Scientist: The target is Protein ninG, possibly only one domain of it.

Target sequence: MKKALSKKLDKLWSDKVKEYGMCEYCHKTKNLNAHHFYSRSIRSVRWDIDNGFCLCVGCHVFSSSFSAHKTPAEFVEWAVEKRGIRWYKTVKERKNTVVKLTDDDYEEIALKLKQTTFDF
Starting binder sequence: GIEAFIEAIVSLPLLNPDEQFEEALEELKKLYDNEEAARALAKVYVRLFNAYRRYARDNGLDEGGDREGFAEFVRRQIEENPEGAEDFVRRIQ

Structures and binding verdicts alike are computed here; none comes from an experiment.

First mutant: phenylalanine in place of Arg47 and tyrosine in place of Asn81. What do the old residues do, and how does it fare?

Colleague: Arg47, on the binder's helix 3, lies against the target's Tyr20, Met22 and Phe118, and its side chain hydrogen-bonds to the backbone of target Tyr20 and Asp119. Asn81, in a loop, rests on target Thr117 and hydrogen-bonds to the backbone of Phe118. The mutant scores far below the baseline, so the start stays. The model settles on no reliable pose, so there are no new contacts to read. Phenylalanine can't replace arginine's hydrogen bonds, which may be part of the problem.

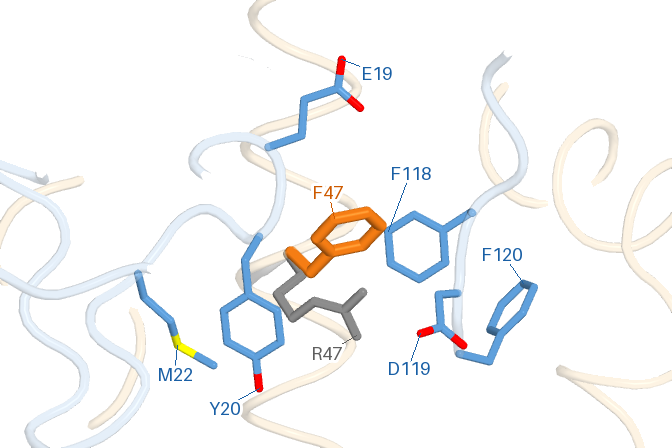
Phenylalanine in place of binder Arg47, laid onto the earlier design's pose, with old side chain gray, new one orange, and target residues including Tyr20, Met22, Phe118 and Asp119 blue. Only one of the repeated predictions is pictured each time, with dashes for its possible hydrogen bonds; the discussion ignores those that don't recur across predictions.

Scientist: Next, still on helix 3: glutamate in place of Lys43 and glutamine in place of Val44.

Colleague: Lys43 sits against the target's Met22 and His27, but close to Lys82, another positive charge. Val44 rests on target Phe120. Predicted binding is improved, and both swaps join the baseline. Glu43 now pairs its charge with target Lys82 and hydrogen-bonds to Tyr20 and His27, while Gln44 stays on Phe120. Turning a repulsion into an attraction is the likeliest reason, though the swaps aren't tested apart.

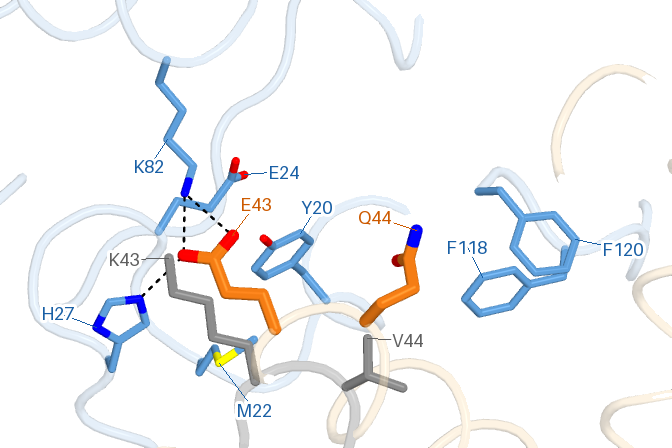
Glutamate in place of binder Lys43 and glutamine in place of Val44, with target Tyr20, Met22, His27, Lys82 and Phe120 among the residues drawn.

Scientist: On that baseline, what about tyrosine in place of Val46 and valine in place of Arg91?

Colleague: Val46, on helix 3, touches target Met22. Arg91, on helix 5, only grazes Phe120. This mutant scores below the baseline, which stays put. Tyr46 still meets Met22, and Val91 finds no lasting partner on the target. The binder's Pro17 and Asp18 even gain contact with target Thr29, so the contacts don't explain the drop.

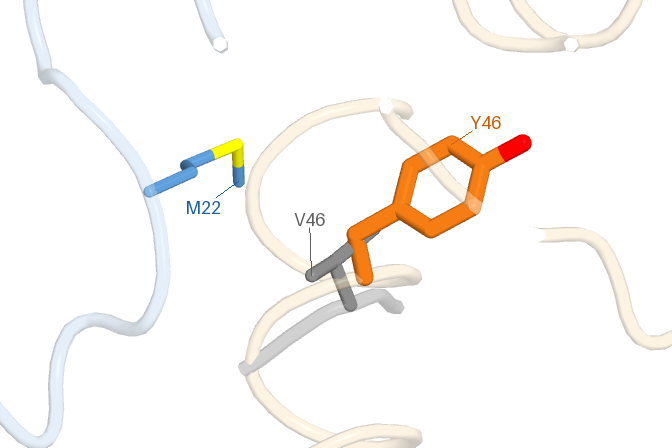
Tyrosine in place of binder Val46, with target Met22.

Scientist: Then a triple: lysine in place of Gln44, tryptophan in place of Leu48, serine in place of Ala85.

Colleague: All three old residues touch the target's Phe120; Leu48, on helix 3, also covers Phe118. The triple is expected to reduce affinity, so none of it is kept. Yet Lys44 gains a hydrogen bond to the backbone of Phe120, Trp48 gains one to the backbone of Asp119, and Ser85 keeps its contact. On the debit side, binder Phe5 comes off Phe120 and Arg47 comes off Phe118. Perhaps the bulkier tryptophan disturbs its neighbors, but the swaps arrive together.

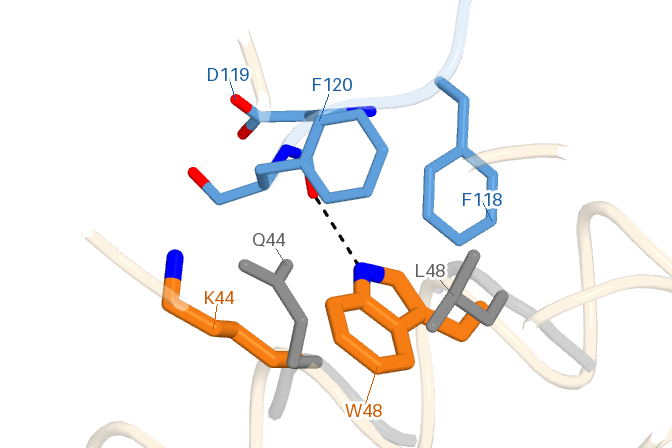
Tryptophan in place of binder Leu48 and lysine in place of Gln44, with target Phe118, Asp119 and Phe120.

Scientist: And threonine in place of Asp18, methionine in place of Asn81, leucine in place of Ala85?

Colleague: Asp18, in a loop, hydrogen-bonds to target Thr29. Asn81 lies against Thr117 and Phe120 and hydrogen-bonds to the backbone of Phe118. Ala85, on helix 5, sits on Phe120. Predicted binding is greatly reduced, and the baseline stands. Thr18 has no stable contact, Met81 touches Thr117 and Asp119 without the hydrogen bond, and Leu85 still reaches Phe120. Losing two polar contacts probably hurts, though no single swap can be blamed.

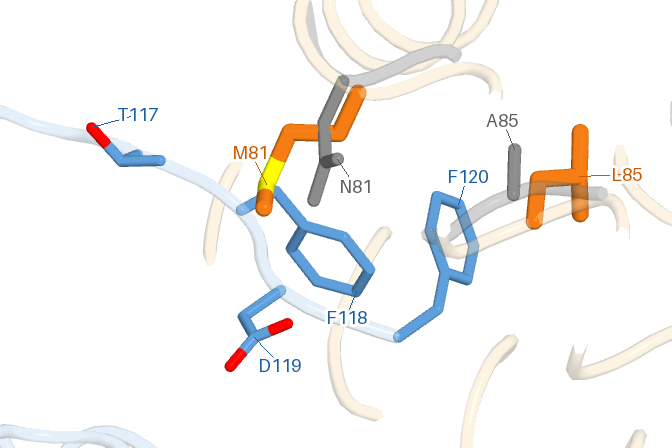
Methionine in place of binder Asn81 and leucine in place of Ala85, with the old binder laid onto the new pose and target Thr117, Phe118, Asp119 and Phe120 drawn.

Scientist: Now tyrosine in place of Phe21, proline in place of Glu35, arginine in place of Glu36.

Colleague: Phe21, on helix 2, rests on target His27. Glu35 touches nothing on the target, while Glu36, beside it on helix 3, faces the like charge of target Glu81. The mutant scores above the baseline and replaces it, with all three swaps. Arg36 forms a salt bridge with Glu81 and hydrogen-bonds to the backbone of Glu81 and Lys82. Tyr21 stays on His27, and Pro35 still touches nothing. The charge reversal at 36 is the clearest gain, but the other two swaps may contribute.

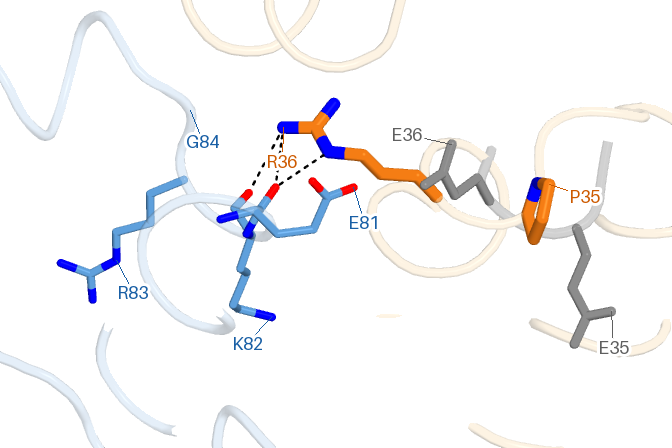
Arginine in place of binder Glu36 and proline in place of Glu35, with target Glu81, Lys82, Arg83 and Gly84.

Scientist: Back to 43 and 44: leucine in place of Glu43, alanine in place of Gln44.

Colleague: Glu43 has its salt bridge with target Lys82, hydrogen bonds to Tyr20 and His27, and packing on both of those and Met22. Gln44 covers Phe120. Predicted binding falls steeply, and neither swap is retained. Leu43 keeps only Met22, Ala44 reaches nothing, and the whole pose shifts. Leucine has no charge to offer Lys82, which likely accounts for some of the loss.

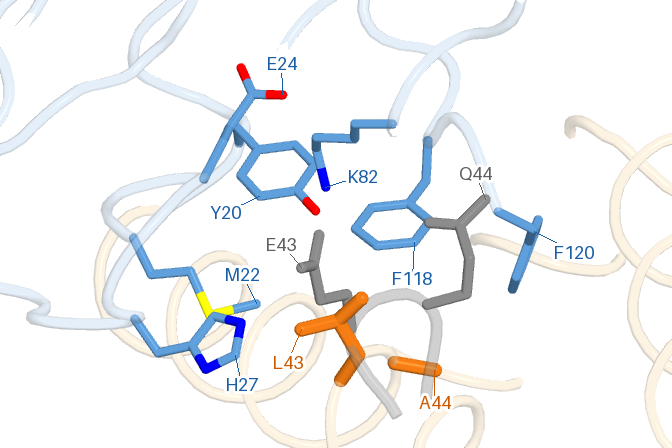
Leucine in place of binder Glu43 and alanine in place of Gln44, with target Tyr20, Met22, His27, Lys82 and Phe120 among the residues drawn.

Scientist: How about leucine in place of Arg47, tryptophan in place of Leu48 and phenylalanine in place of Ile78?

Colleague: Arg47 touches target Tyr20, Met22 and Phe118 and hydrogen-bonds to the backbone of Asp119. Leu48 spans Phe118 and Phe120, and Ile78, on helix 4, sits on Phe120. This mutant scores far below the baseline, which remains in place. The binder shifts: Leu47 holds only Tyr20, Trp48 keeps Phe118 and bonds to the backbone of Asp119, and Phe78 stays on Phe120. Arginine's lost reach and polarity may matter most, but that's unproven in a triple.

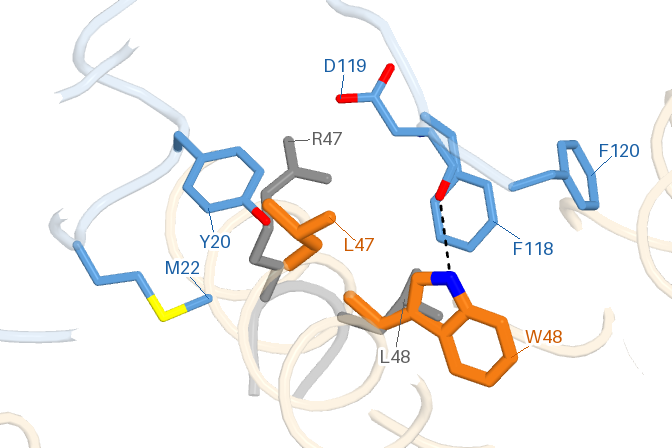
Leucine in place of binder Arg47 and tryptophan in place of Leu48, with target Tyr20, Met22, Phe118, Asp119 and Phe120.

Scientist: Lysine in place of Arg36, asparagine in place of Leu48, valine in place of Ile78?

Colleague: Arg36 holds target Glu81 by charge and hydrogen-bonds to the backbone of Glu81 and Lys82. Leu48 covers Phe118 and Phe120; Ile78 also covers Phe120. The triple is expected to reduce affinity sharply, so it's dropped. Lys36 keeps the salt bridge but only the Glu81 backbone bond. Asn48 loses Phe120, and Val78 hardly meets it. A polar side chain and a smaller one probably cover those aromatic rings less well.

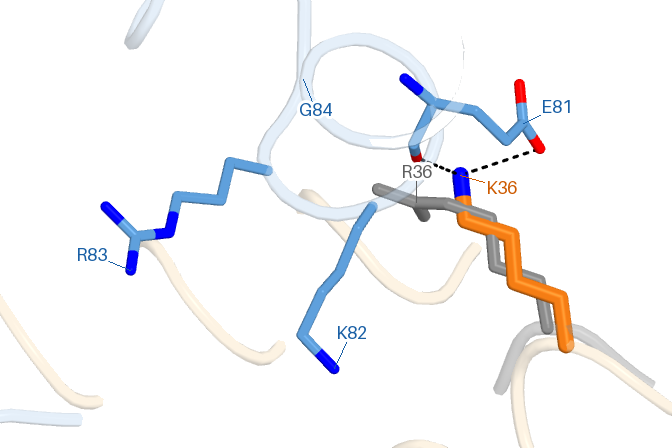
Lysine in place of binder Arg36, with target Glu81, Lys82, Arg83 and Gly84.

Scientist: Next, tryptophan in place of Phe5, isoleucine in place of Ala85, tyrosine in place of Arg91.

Colleague: Phe5, on helix 1, and Ala85 both sit on target Phe120, while Arg91 lies against Arg83. Predicted binding is reduced, and the baseline doesn't change. Trp5 and Ile85 still touch Phe120, and Tyr91 trades Arg83 for a hydrogen bond to the backbone of Lys82. Nothing in those contacts accounts for the lower score.

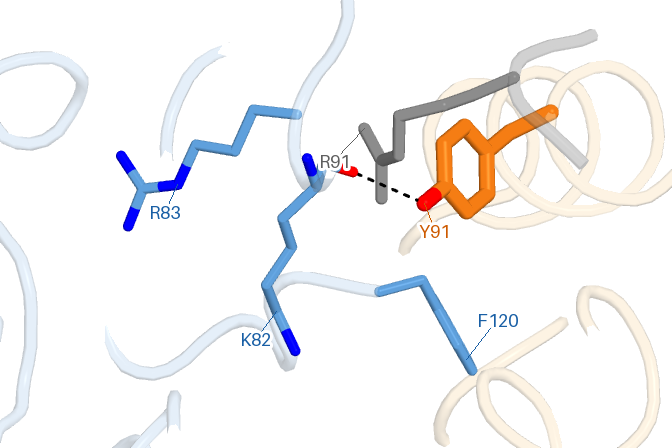
Tyrosine in place of binder Arg91, with target Lys82, Arg83 and Phe120.

Scientist: What about valine in place of Glu43, tyrosine in place of Leu48 and valine in place of Arg91?

Colleague: The old residues are the Glu43 that pairs with target Lys82, the Leu48 on Phe118 and Phe120, and the Arg91 against Arg83. The outcome is a score far below the baseline, and no swap carries over. The model offers no pose firm enough to interpret. Valine can't supply glutamate's charge or hydrogen bonds, a plausible part of the loss.

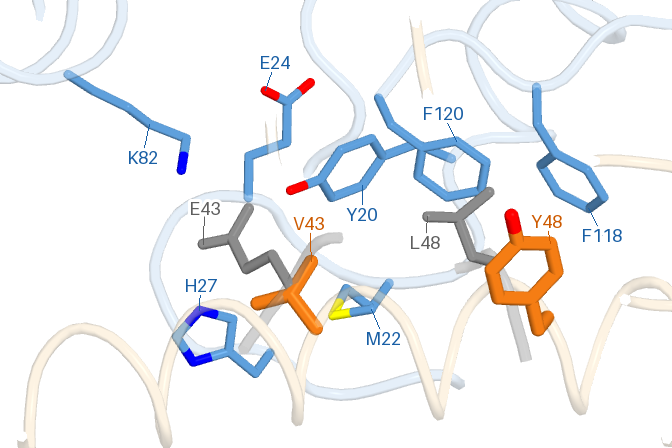
Valine in place of binder Glu43 and tyrosine in place of Leu48, with target Tyr20, Met22, His27, Lys82, Phe118 and Phe120 among the residues drawn.

Scientist: Try valine in place of Glu43 in other company: glutamine in place of Arg36 and phenylalanine in place of the binder's Gly84.

Colleague: Glu43 and Arg36 make the charged and hydrogen-bonded contacts already described, to target Lys82 and Glu81 among others. Gly84, on helix 5, just brushes Phe120. Again predicted binding is much reduced, and the baseline holds. Phe84 does pack against Asp119 and Phe120, but Gln36 finds no lasting contact, Val43 keeps only Tyr20 and Met22, and the pose shifts. The new aromatic contact apparently doesn't make up for two lost salt bridges.

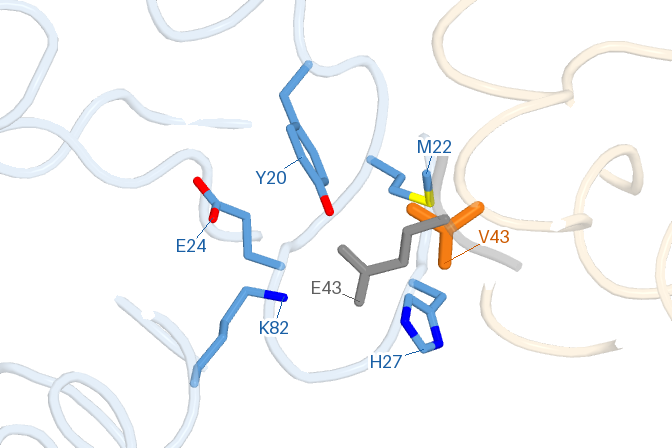
Valine in place of binder Glu43, with target Tyr20, Met22, Glu24, His27 and Lys82.

Scientist: Now serine in place of Asn16, leucine in place of Ala40 and lysine in place of Arg54.

Colleague: None of the three old residues has a stable contact with the target; 16 is in a loop, 40 and 54 on helix 3. This mutant is expected to enhance affinity, and all three swaps enter the baseline. Leu40 now lies against target Lys82, whereas Ser16 and Lys54 still touch nothing. Leucine's larger nonpolar side chain probably helps by covering part of that lysine, but the other two swaps can't be ruled out.

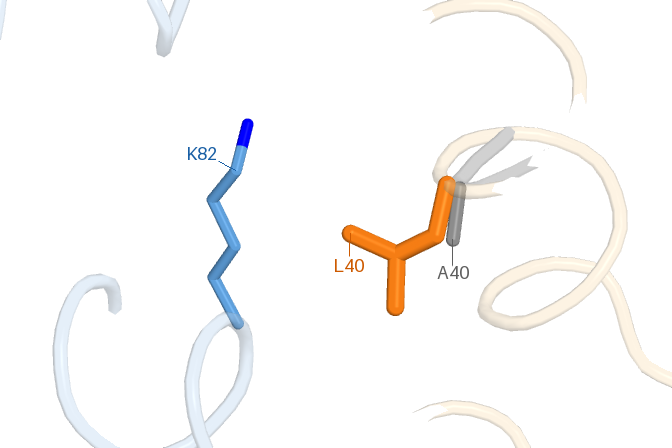
Leucine in place of binder Ala40, with target Lys82.

Scientist: On this newer baseline, leucine in place of Ala8, phenylalanine in place of Ala51, valine in place of Ile92.

Colleague: Only Ala51, on helix 3, touches the target, at Phe118. Predicted binding is essentially unchanged, so the baseline is left alone. Phe51 stays on Phe118, Gln44 now reaches it too, and Leu8 and Val92 remain without contacts. The extra aromatic bulk seems to add little here.

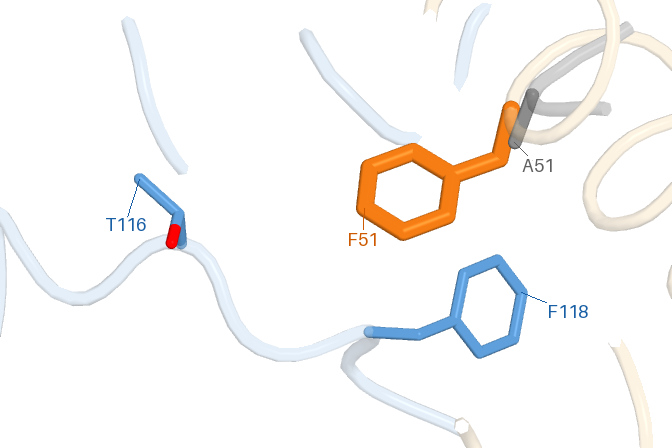
Phenylalanine in place of binder Ala51, with target Thr116 and Phe118.

Scientist: Asparagine in place of Tyr21, with aspartate in place of Glu43?

Colleague: Tyr21 rests on target His27, and Glu43 has its full set of contacts with Tyr20, Met22, His27 and Lys82. The pair scores far below the baseline and is set aside. Asn21 still touches His27. Asp43 keeps the salt bridge and Met22, but loses both hydrogen bonds, while binder Leu40 and Arg91 lose their contacts. Aspartate has the right charge on a shorter side chain, so reach may be the trouble.

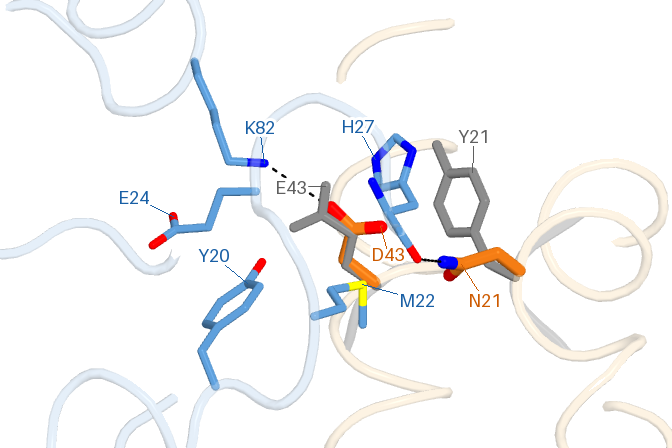
Aspartate in place of binder Glu43 and asparagine in place of Tyr21, with target Tyr20, Met22, Glu24, His27 and Lys82.

Scientist: Then glycine in place of Pro17, phenylalanine in place of Ala51 again, and leucine in place of Glu80.

Colleague: Pro17 touches nothing, Ala51 sits on target Phe118, and Glu80, on helix 4, barely reaches Thr117. Predicted binding drops a long way, leaving the baseline as it is. Phe51 spreads over Thr116, Thr117 and Phe118, and Leu80 packs on Thr117. Meanwhile Arg36 loses its backbone hydrogen bonds and Leu40 leaves Lys82. Those losses may outweigh the added packing, but Phe51 alone isn't to blame on this evidence, given its neutral showing before.

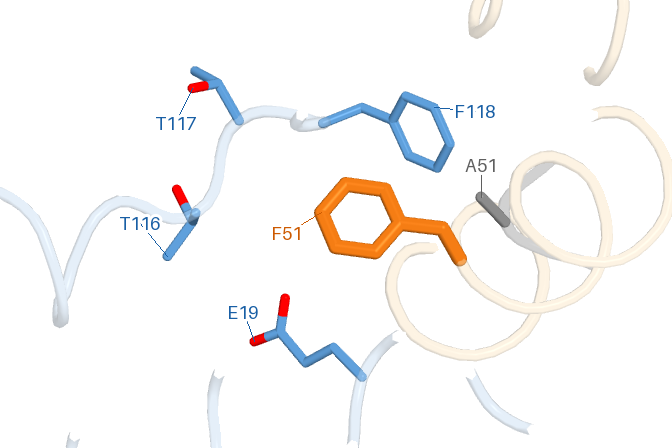
Phenylalanine in place of binder Ala51, with target Glu19, Thr116, Thr117 and Phe118.

Scientist: And methionine in place of Arg36, asparagine in place of Gln44, methionine in place of Gln77?

Colleague: Arg36 hydrogen-bonds to the backbone of target Glu81 and Lys82, Gln44 covers Phe120, and Gln77, on helix 4, touches Phe118 and Phe120. The mutant scores level with the baseline, so nothing is adopted. Met36 packs on Glu81 and Lys82, Asn44 makes only marginal contact, and Met77 keeps Phe118 alone. Tyr21 gains a hydrogen bond to His27, and Phe88 reaches Phe120. Those gains may offset the losses.

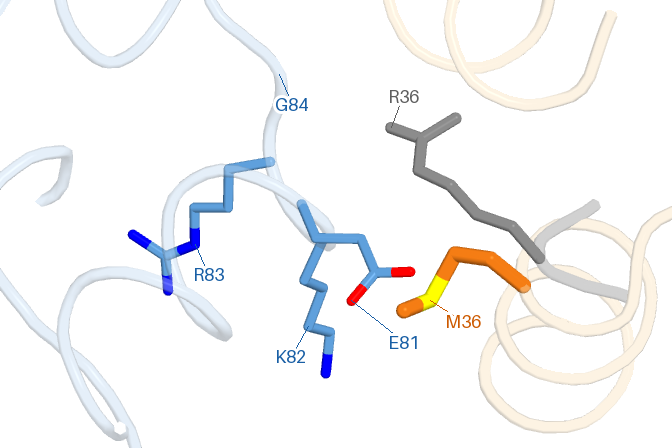
Methionine in place of binder Arg36, with target Glu81, Lys82, Arg83 and Gly84.

Scientist: Which design ends up best overall?

Colleague: The baseline carrying Ser16, Tyr21, Pro35, Arg36, Leu40, Glu43, Gln44 and Lys54. It scores far above the start.

Best binder sequence: GIEAFIEAIVSLPLLSPDEQYEEALEELKKLYDNPRAARLLAEQYVRLFNAYRKYARDNGLDEGGDREGFAEFVRRQIEENPEGAEDFVRRIQ

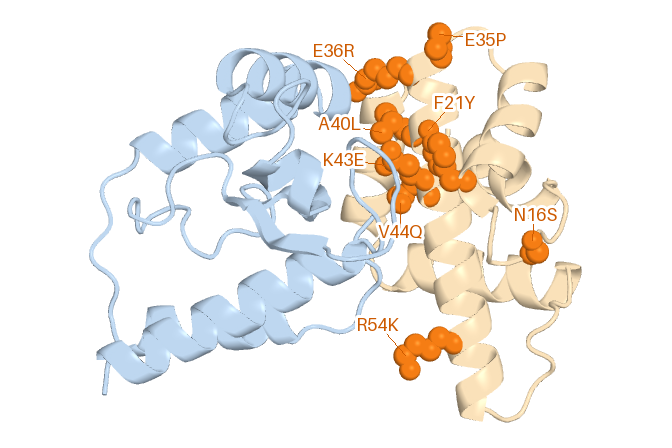
The whole final complex, with the target pale blue, the binder pale orange, and the side chains that differ from the start as orange spheres.

Scientist: So what does this target want from a binder?

Colleague: The predictions favor a helix 3 that matches the target's charges. Position 43 wants glutamate, near target Lys82, Tyr20 and His27: lysine scores lower, and leucine, valine and aspartate all sit in mutants that fall far. At 36, beside target Glu81, avoid a negative charge. Arginine suits it, but methionine in a level-scoring mutant says a positive charge isn't strictly required.

Position 47 favors arginine, long and able to hydrogen-bond, over phenylalanine or leucine. Position 48 favors leucine against target Phe118 and Phe120; tryptophan, tyrosine and asparagine all appear in losing mutants. Leucine at 40 looks useful against Lys82.

Around Phe120, the predictions favor keeping Phe5, Ile78 and a small alanine at 85. Asn81, which bonds to the backbone of Phe118, is best left alone too. Extra bulk there, or at 51, brings no predicted gain. Most of these swaps are tested in company, so treat each as a preference, not a rule.